A phenylalanine on a helix, flanked by glutamates and lying beside a beta strand, marks the site this nanobody addresses on a DUF3194 domain-containing protein from Methanobacteriales.

Target sequence: MKNKLKNLTQEDLNQISDFISSSAQNFISQKVSQKEINDLDIKVELSYDEKLEVDITIDLSLDDLSSASPDIVDEAIEHSFEVLEPFLDLNFRT

Starting nanobody: QVQLQESGGGLVQPGGSLRLSCAASGSLDGIYGMGWYRQDPGKGRELVALIDDDMEPEYAGSVKGRFTISRDNAKNTVYLEMSSLKPEDTAVYYCNARLYRLFGVRAHFWGQGTQVTVSS

All structures and mutation effects here are computed predictions, not measurements. Numbering runs sequentially along each chain rather than by an antibody scheme, and residues belong to the binder unless marked as the target's.

Initially, the CDR3 loop pairs with the target strand: the Arg106 backbone hydrogen-bonds to target Leu52 and Val54, and the His108 backbone to target Val54. Ala107 and Phe109 rest against the helical phenylalanine, target Phe81. Each candidate is made from the template, the best design so far, which changes only when a candidate beats it.

## Candidate 1

What does Arg101Tyr + Phe103Lys do in CDR3? Predicted binding is weaker. Phe103 lies against target Asn3, Leu5, Leu88 and Asp89, and lysine may suit those leucines poorly, but the mutant cannot be placed reliably.

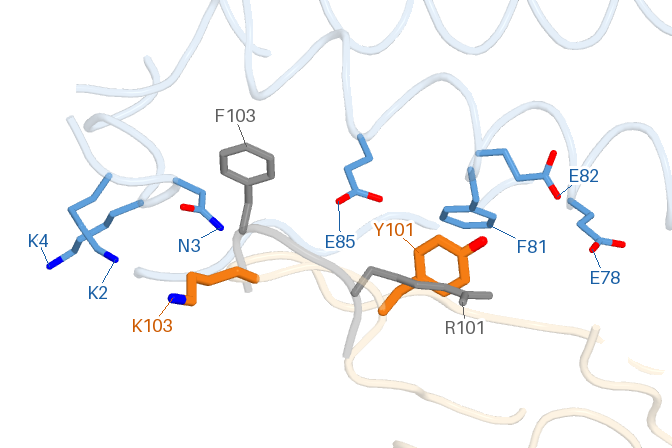
Phe103Lys and Arg101Tyr near target Asn3, Phe81 and Glu85, with old side chains gray, new ones orange and target residues blue. The close-ups each come from a single predicted structure, whose polar contacts are dashed; only those that persist from model to model count as bonds in the text.

## Candidate 2

How does Tyr32Phe + Leu102Ser + Phe103Asp + Arg106Pro fare? It comes out far behind in the prediction, with no dependable structure. Proline lacks both the backbone NH used in strand pairing and arginine's charge for target Glu53, making it a plausible culprit.

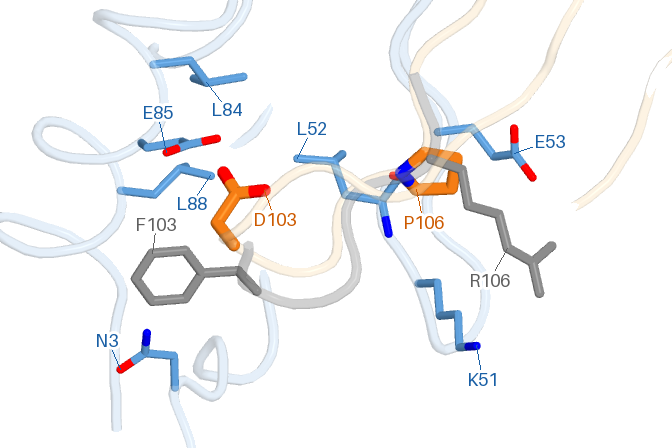
Arg106Pro and Phe103Asp, laid onto the template's pose, near target Leu52, Glu53 and Leu88.

## Candidate 3

What follows from Tyr100Gln + Arg101Asn + Ala107Val + His108Ile? Predicted binding is reduced. The new contacts are uncertain, but isoleucine cannot reproduce the His108 hydrogen bond to target Glu53, and valine may crowd target Phe81.

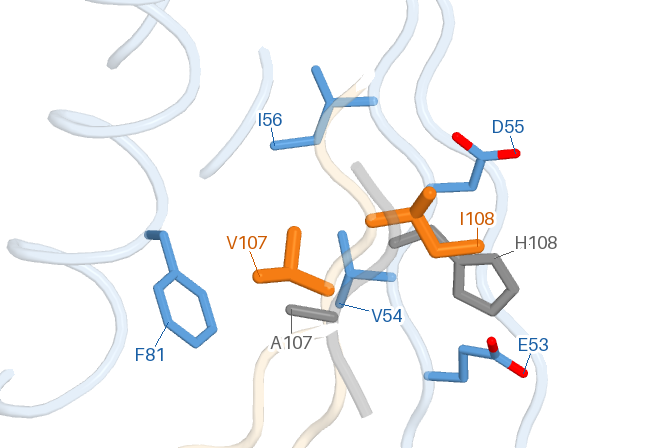
His108Ile and Ala107Val beside target Glu53, Asp55 and Phe81.

## Candidate 4

Does Gly104Lys + Arg106Glu + Phe109Asn help? It is predicted to be very damaging, and no clear binding mode emerges. Glu106 would probably repel target Glu53, while Asn109 gives up the ring that meets target Ile77 and Phe81.

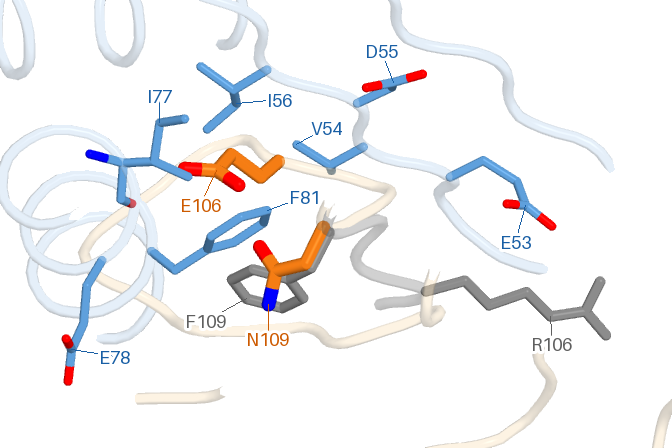
Arg106Glu and Phe109Asn, laid onto the template's pose, near target Glu53, Ile77 and Phe81.

## Candidate 5

What about Tyr32Asn + Arg101Lys + Ala107Arg? Predicted binding is much weaker. Tyr32 in CDR1 and Arg101 only graze the target, so suspicion falls on a long, charged residue replacing alanine against target Phe81, though no reliable structure confirms this.

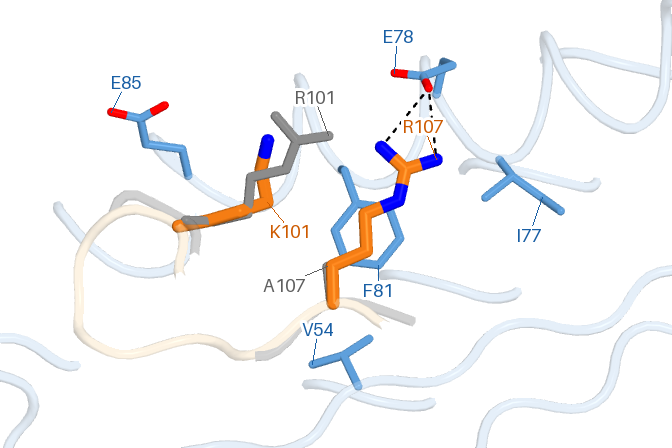
Ala107Arg and Arg101Lys near target Val54, Phe81 and Glu85.

## Candidate 6

How does Arg101Ile + Phe103Trp + His108Arg compare? It falls far behind in the prediction, and its placement is unresolved. Larger side chains may fit poorly where Phe103 meets target Leu5 and Leu88, or where His108 meets target Glu53 and Asp55.

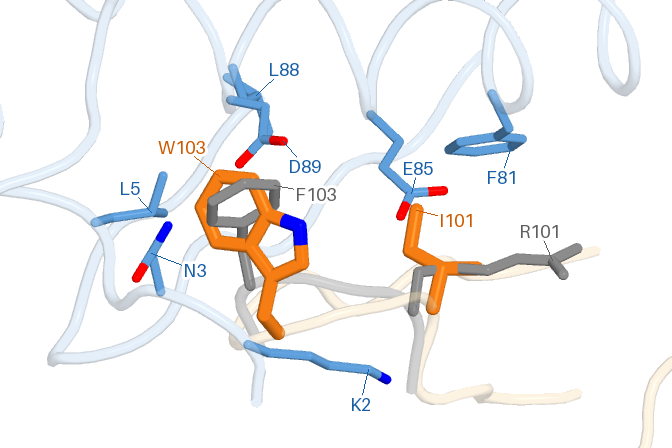
Phe103Trp and Arg101Ile near target Leu5, Glu85 and Leu88.

## Candidate 7

What is the effect of Tyr100Phe + Leu102Ile? Predicted binding is greatly reduced, leaving no trustworthy complex. Tyr100 has no consistent partner and Leu102 leans on target Glu85, contacts that do not explain so large a loss from such conservative mutations.

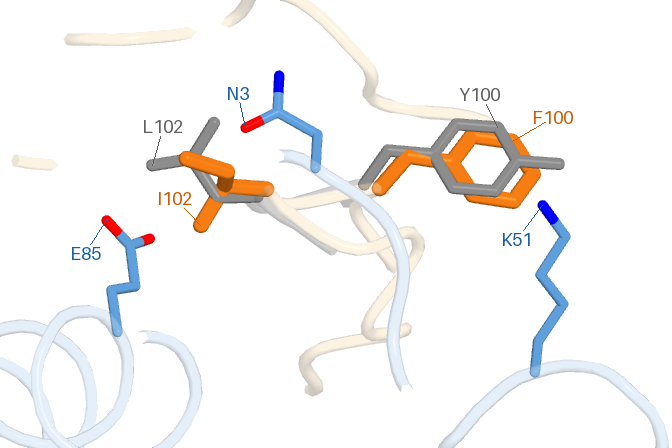
Leu102Ile and Tyr100Phe with target Asn3, Lys51 and Glu85.

## Candidate 8

Where does Glu56Asn + Phe103Asp + Arg106Pro + Ala107Gly land? Far behind the template in the prediction. Its geometry is uncertain, but proline followed by flexible glycine could unsettle the segment paired with target Leu52 and Val54.

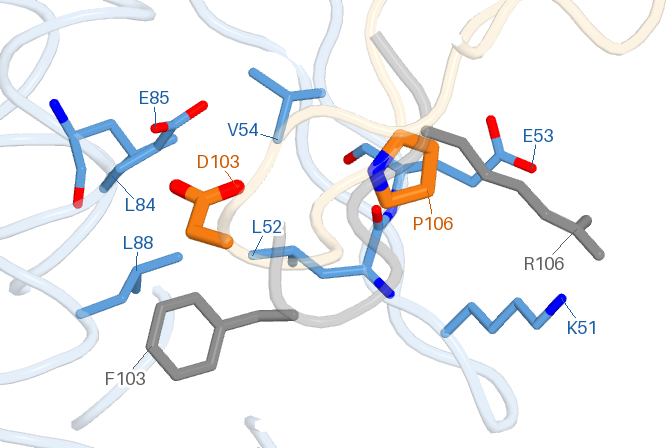
Phe103Asp and Arg106Pro, laid onto the template's pose, near target Leu52, Val54 and Leu88.

## Candidate 9

Does Asp54Gly + Arg106Glu + Ala107Gly + His108Arg make a difference? It is predicted to be severely damaging, with no settled arrangement. Likely costs include the reversed charge facing target Glu53 and the missing alanine methyl against target Phe81.

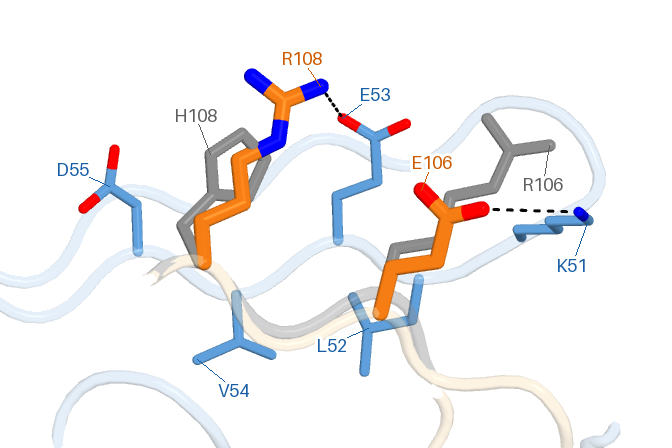
Arg106Glu and His108Arg along target Lys51 to Asp55.

## Candidate 10

What comes of Tyr32Arg + Leu102Ile? Predicted binding is far weaker, and the new contacts cannot be read. Leu102Ile is shared with candidate 7, hinting that beta branching fits badly beside target Glu85, but neither candidate isolates it.

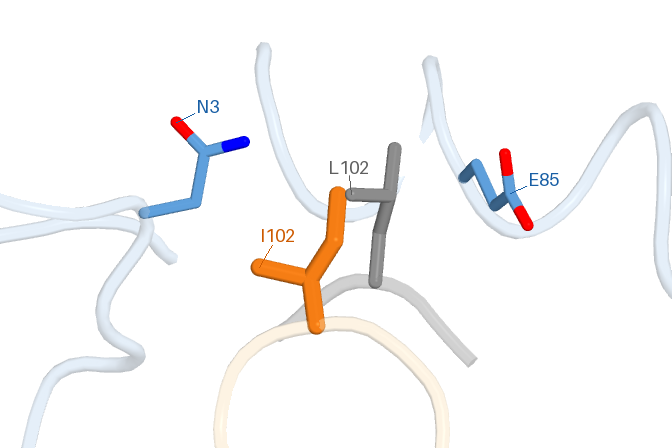
Leu102Ile, laid onto the template's pose, near target Asn3 and Glu85.

## Candidate 11

How does Pro57Thr + Arg101Leu + Phe103Ser fare? It is predicted to be tolerated, about level with the template, and is not carried forward. Ser103 trades the aromatic packing for a backbone hydrogen bond to target Arg93, Leu101 reaches target Phe81, and Gly104 pairs with target Leu52. Val105 leaves target Val54, so gains and losses may cancel.

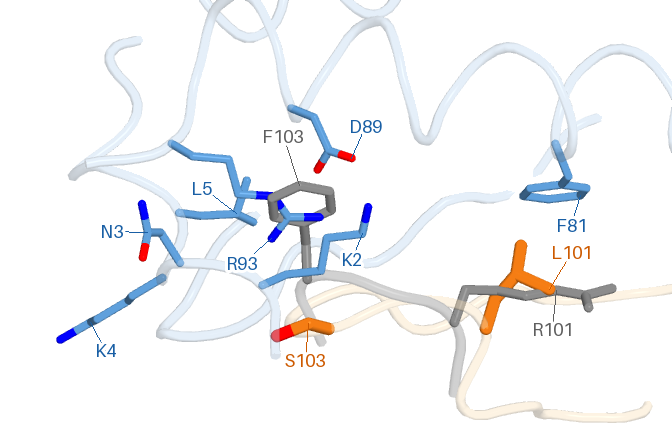
Phe103Ser and Arg101Leu near target Leu5, Phe81 and Arg93.

## Candidate 12

What does Tyr100Lys + Arg101Gly do? Predicted binding is sharply reduced, without a credible docking. Neither original residue touches the target much, so contacts offer little explanation, although glycine might loosen the loop.

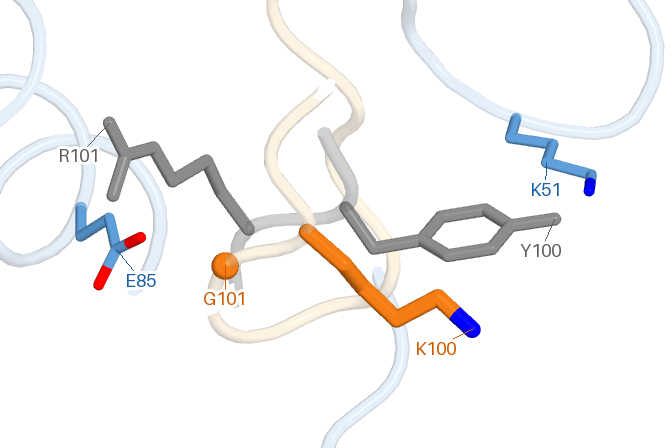
Arg101Gly and Tyr100Lys with target Lys51 and Glu85.

## Candidate 13

What about Leu102Ser + Phe103Ser + Gly104Asp? Predicted binding is much stronger, and this becomes the template. Where glycine only brushed the strand, Asp104 pairs with the backbone of target Leu52, rests on target Leu5 and forms a salt bridge with target Arg93. Ser102 hydrogen-bonds to target Glu85, and the Ser103 backbone to target Lys51. Together these polar contacts appear to outweigh the packing lost from Leu102, Phe103 and Val105.

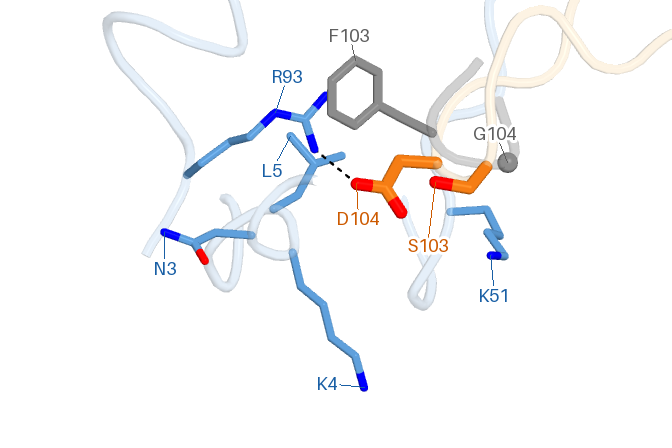
Phe103Ser and Gly104Asp near target Leu5, Lys51 and Arg93, with the old binder laid onto the new pose.

## Candidate 14

Does Gly33Ala + Arg101Leu help? Predicted binding is improved, and both mutations join the template. Arg101, which by now touches target Phe81 and forms a salt bridge with target Glu78, gives way to a leucine lying against target Phe81 and Glu85. Val105 also gains target Leu88. Nonpolar packing along the helix may repay the lost bridge, though Ala33 in CDR1 could contribute indirectly.

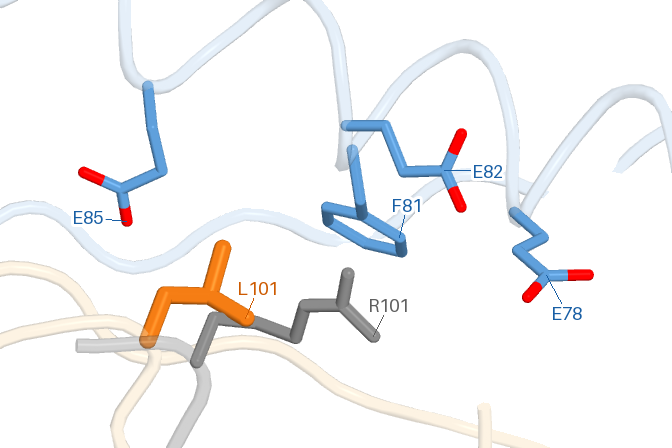
Arg101Leu beside target Glu78, Phe81 and Glu85.

## Candidate 15

How does Ser102Tyr + Arg106Asp + His108Tyr compare? It comes out behind in the prediction. Strand pairing survives, and position 102 switches its hydrogen bond from target Arg93, its partner in this template, to target Glu85. Asp106 forms a salt bridge with target Lys51 but sits near the like charge of target Glu53, which also loses its histidine hydrogen bond. Poorer partners for that glutamate may explain the decline.

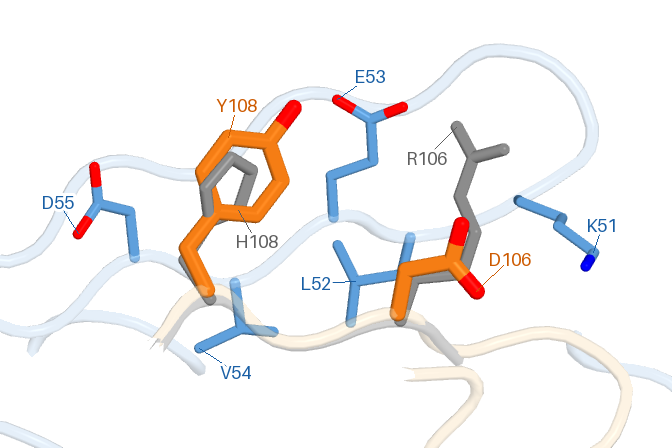
Arg106Asp and His108Tyr beside target Lys51, Glu53 and Asp55.

## Candidate 16

What follows from Asp104Val + Ala107Tyr? The pair is predicted to be highly damaging, and the complex is poorly defined. Valine cannot keep the salt bridge to target Arg93, and tyrosine may be too bulky against target Phe81. Either could be responsible.

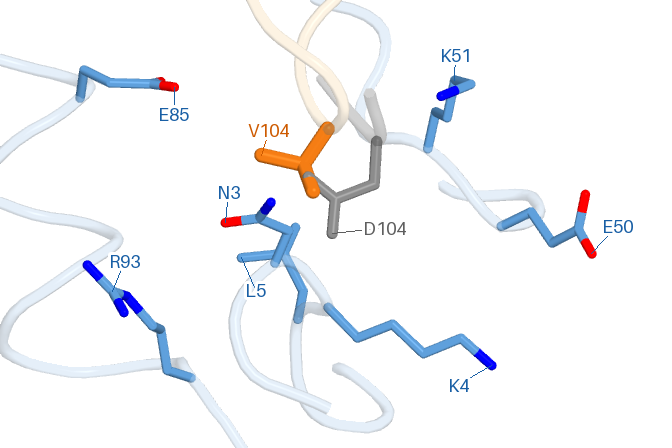
Asp104Val near target Leu5, Lys51 and Arg93.

## Candidate 17

What is the effect of Gly30Ser + Asp54Gly + Met55Gly + Leu99Ala? The set is predicted to be advantageous and becomes the template. These positions span all three CDRs, yet none holds a contact before or after. Framework Gln1 gains a hydrogen bond to the backbone of target Glu78 and touches target Phe81, suggesting an indirect effect.

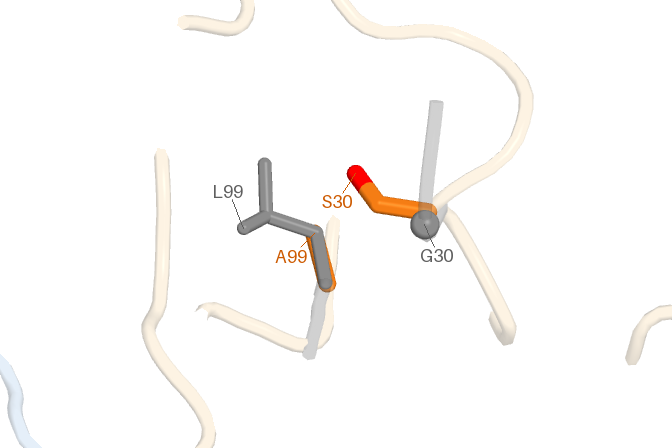
Gly30Ser and Leu99Ala, with no target residue near enough to draw.

## Candidate 18

Where does Ser102Trp + Asp104Glu + Arg106Gln + His108Ser land? Predicted binding is weaker. Glu104 keeps the aspartate's contacts, and Trp102 exchanges a hydrogen bond for packing against target Leu84, Glu85 and Leu88. Gln106 and Ser108 preserve strand pairing but lose the salt bridge and hydrogen bond to target Glu53, a likely cost.

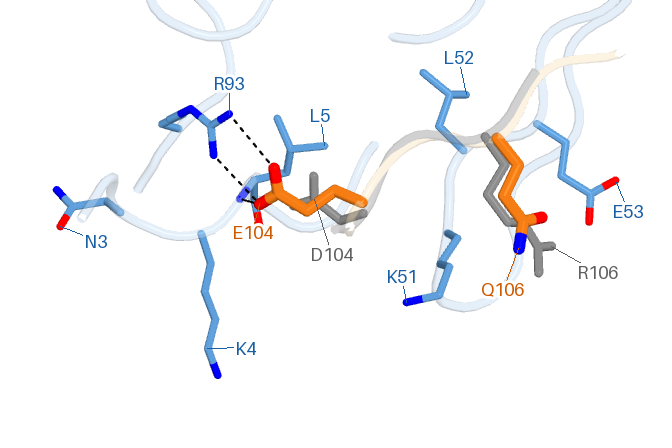
Asp104Glu and Arg106Gln near target Leu5, Glu53 and Arg93.

## Candidate 19

What comes of Ser102Lys + Asp104Gln + Val105Lys + Arg106His? Predicted binding is greatly reduced, with no reliable placement. The mutations remove the charged partners of target Arg93 and Glu53 and put lysine where valine meets target Leu88, all plausible penalties.

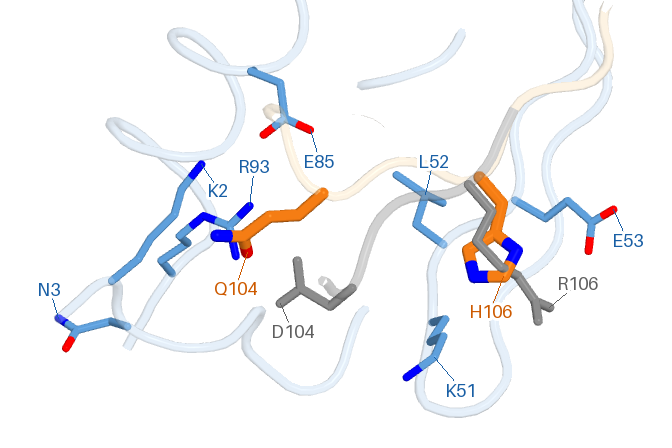
Asp104Gln and Arg106His, laid onto the template's pose, near target Lys51, Glu53 and Arg93.

## What the target wants

Candidate 17 is the best overall, far ahead of the start in the prediction. It carries Gly30Ser + Gly33Ala + Asp54Gly + Met55Gly + Leu99Ala + Arg101Leu + Leu102Ser + Phe103Ser + Gly104Asp.

Final nanobody: QVQLQESGGGLVQPGGSLRLSCAASGSLDSIYAMGWYRQDPGKGRELVALIDDGGEPEYAGSVKGRFTISRDNAKNTVYLEMSSLKPEDTAVYYCNARAYLSSDVRAHFWGQGTQVTVSS

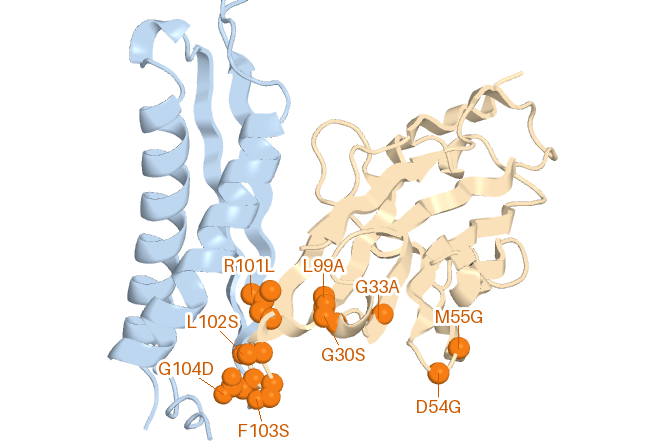
The final complex, with the target pale blue, the binder pale orange and side chains that differ from the start as orange spheres.

The predictions favor a CDR3 whose backbone at 104, 106 and 108 pairs with target Leu52 and Val54, while its side chains match the nearby charges. That means an acid at 104 for target Arg93, and Arg106 and His108 for target Glu53. Small polar serines at 102 and 103 suit the loop when Asp104 accompanies them.

Along the helix, the favored design surrounds target Phe81 with nonpolar Leu101, small Ala107 and aromatic Phe109, and sets Val105 against target Leu88. Framework Gln1 and Trp110 add hydrogen bonds to target Glu78 and Asp55, respectively.

The predictions disfavor proline or an acid at 106, losing the acid at 104, replacing Ala107 or His108, and isoleucine at 102. Because every candidate combines mutations, each of these single-position preferences remains an inference.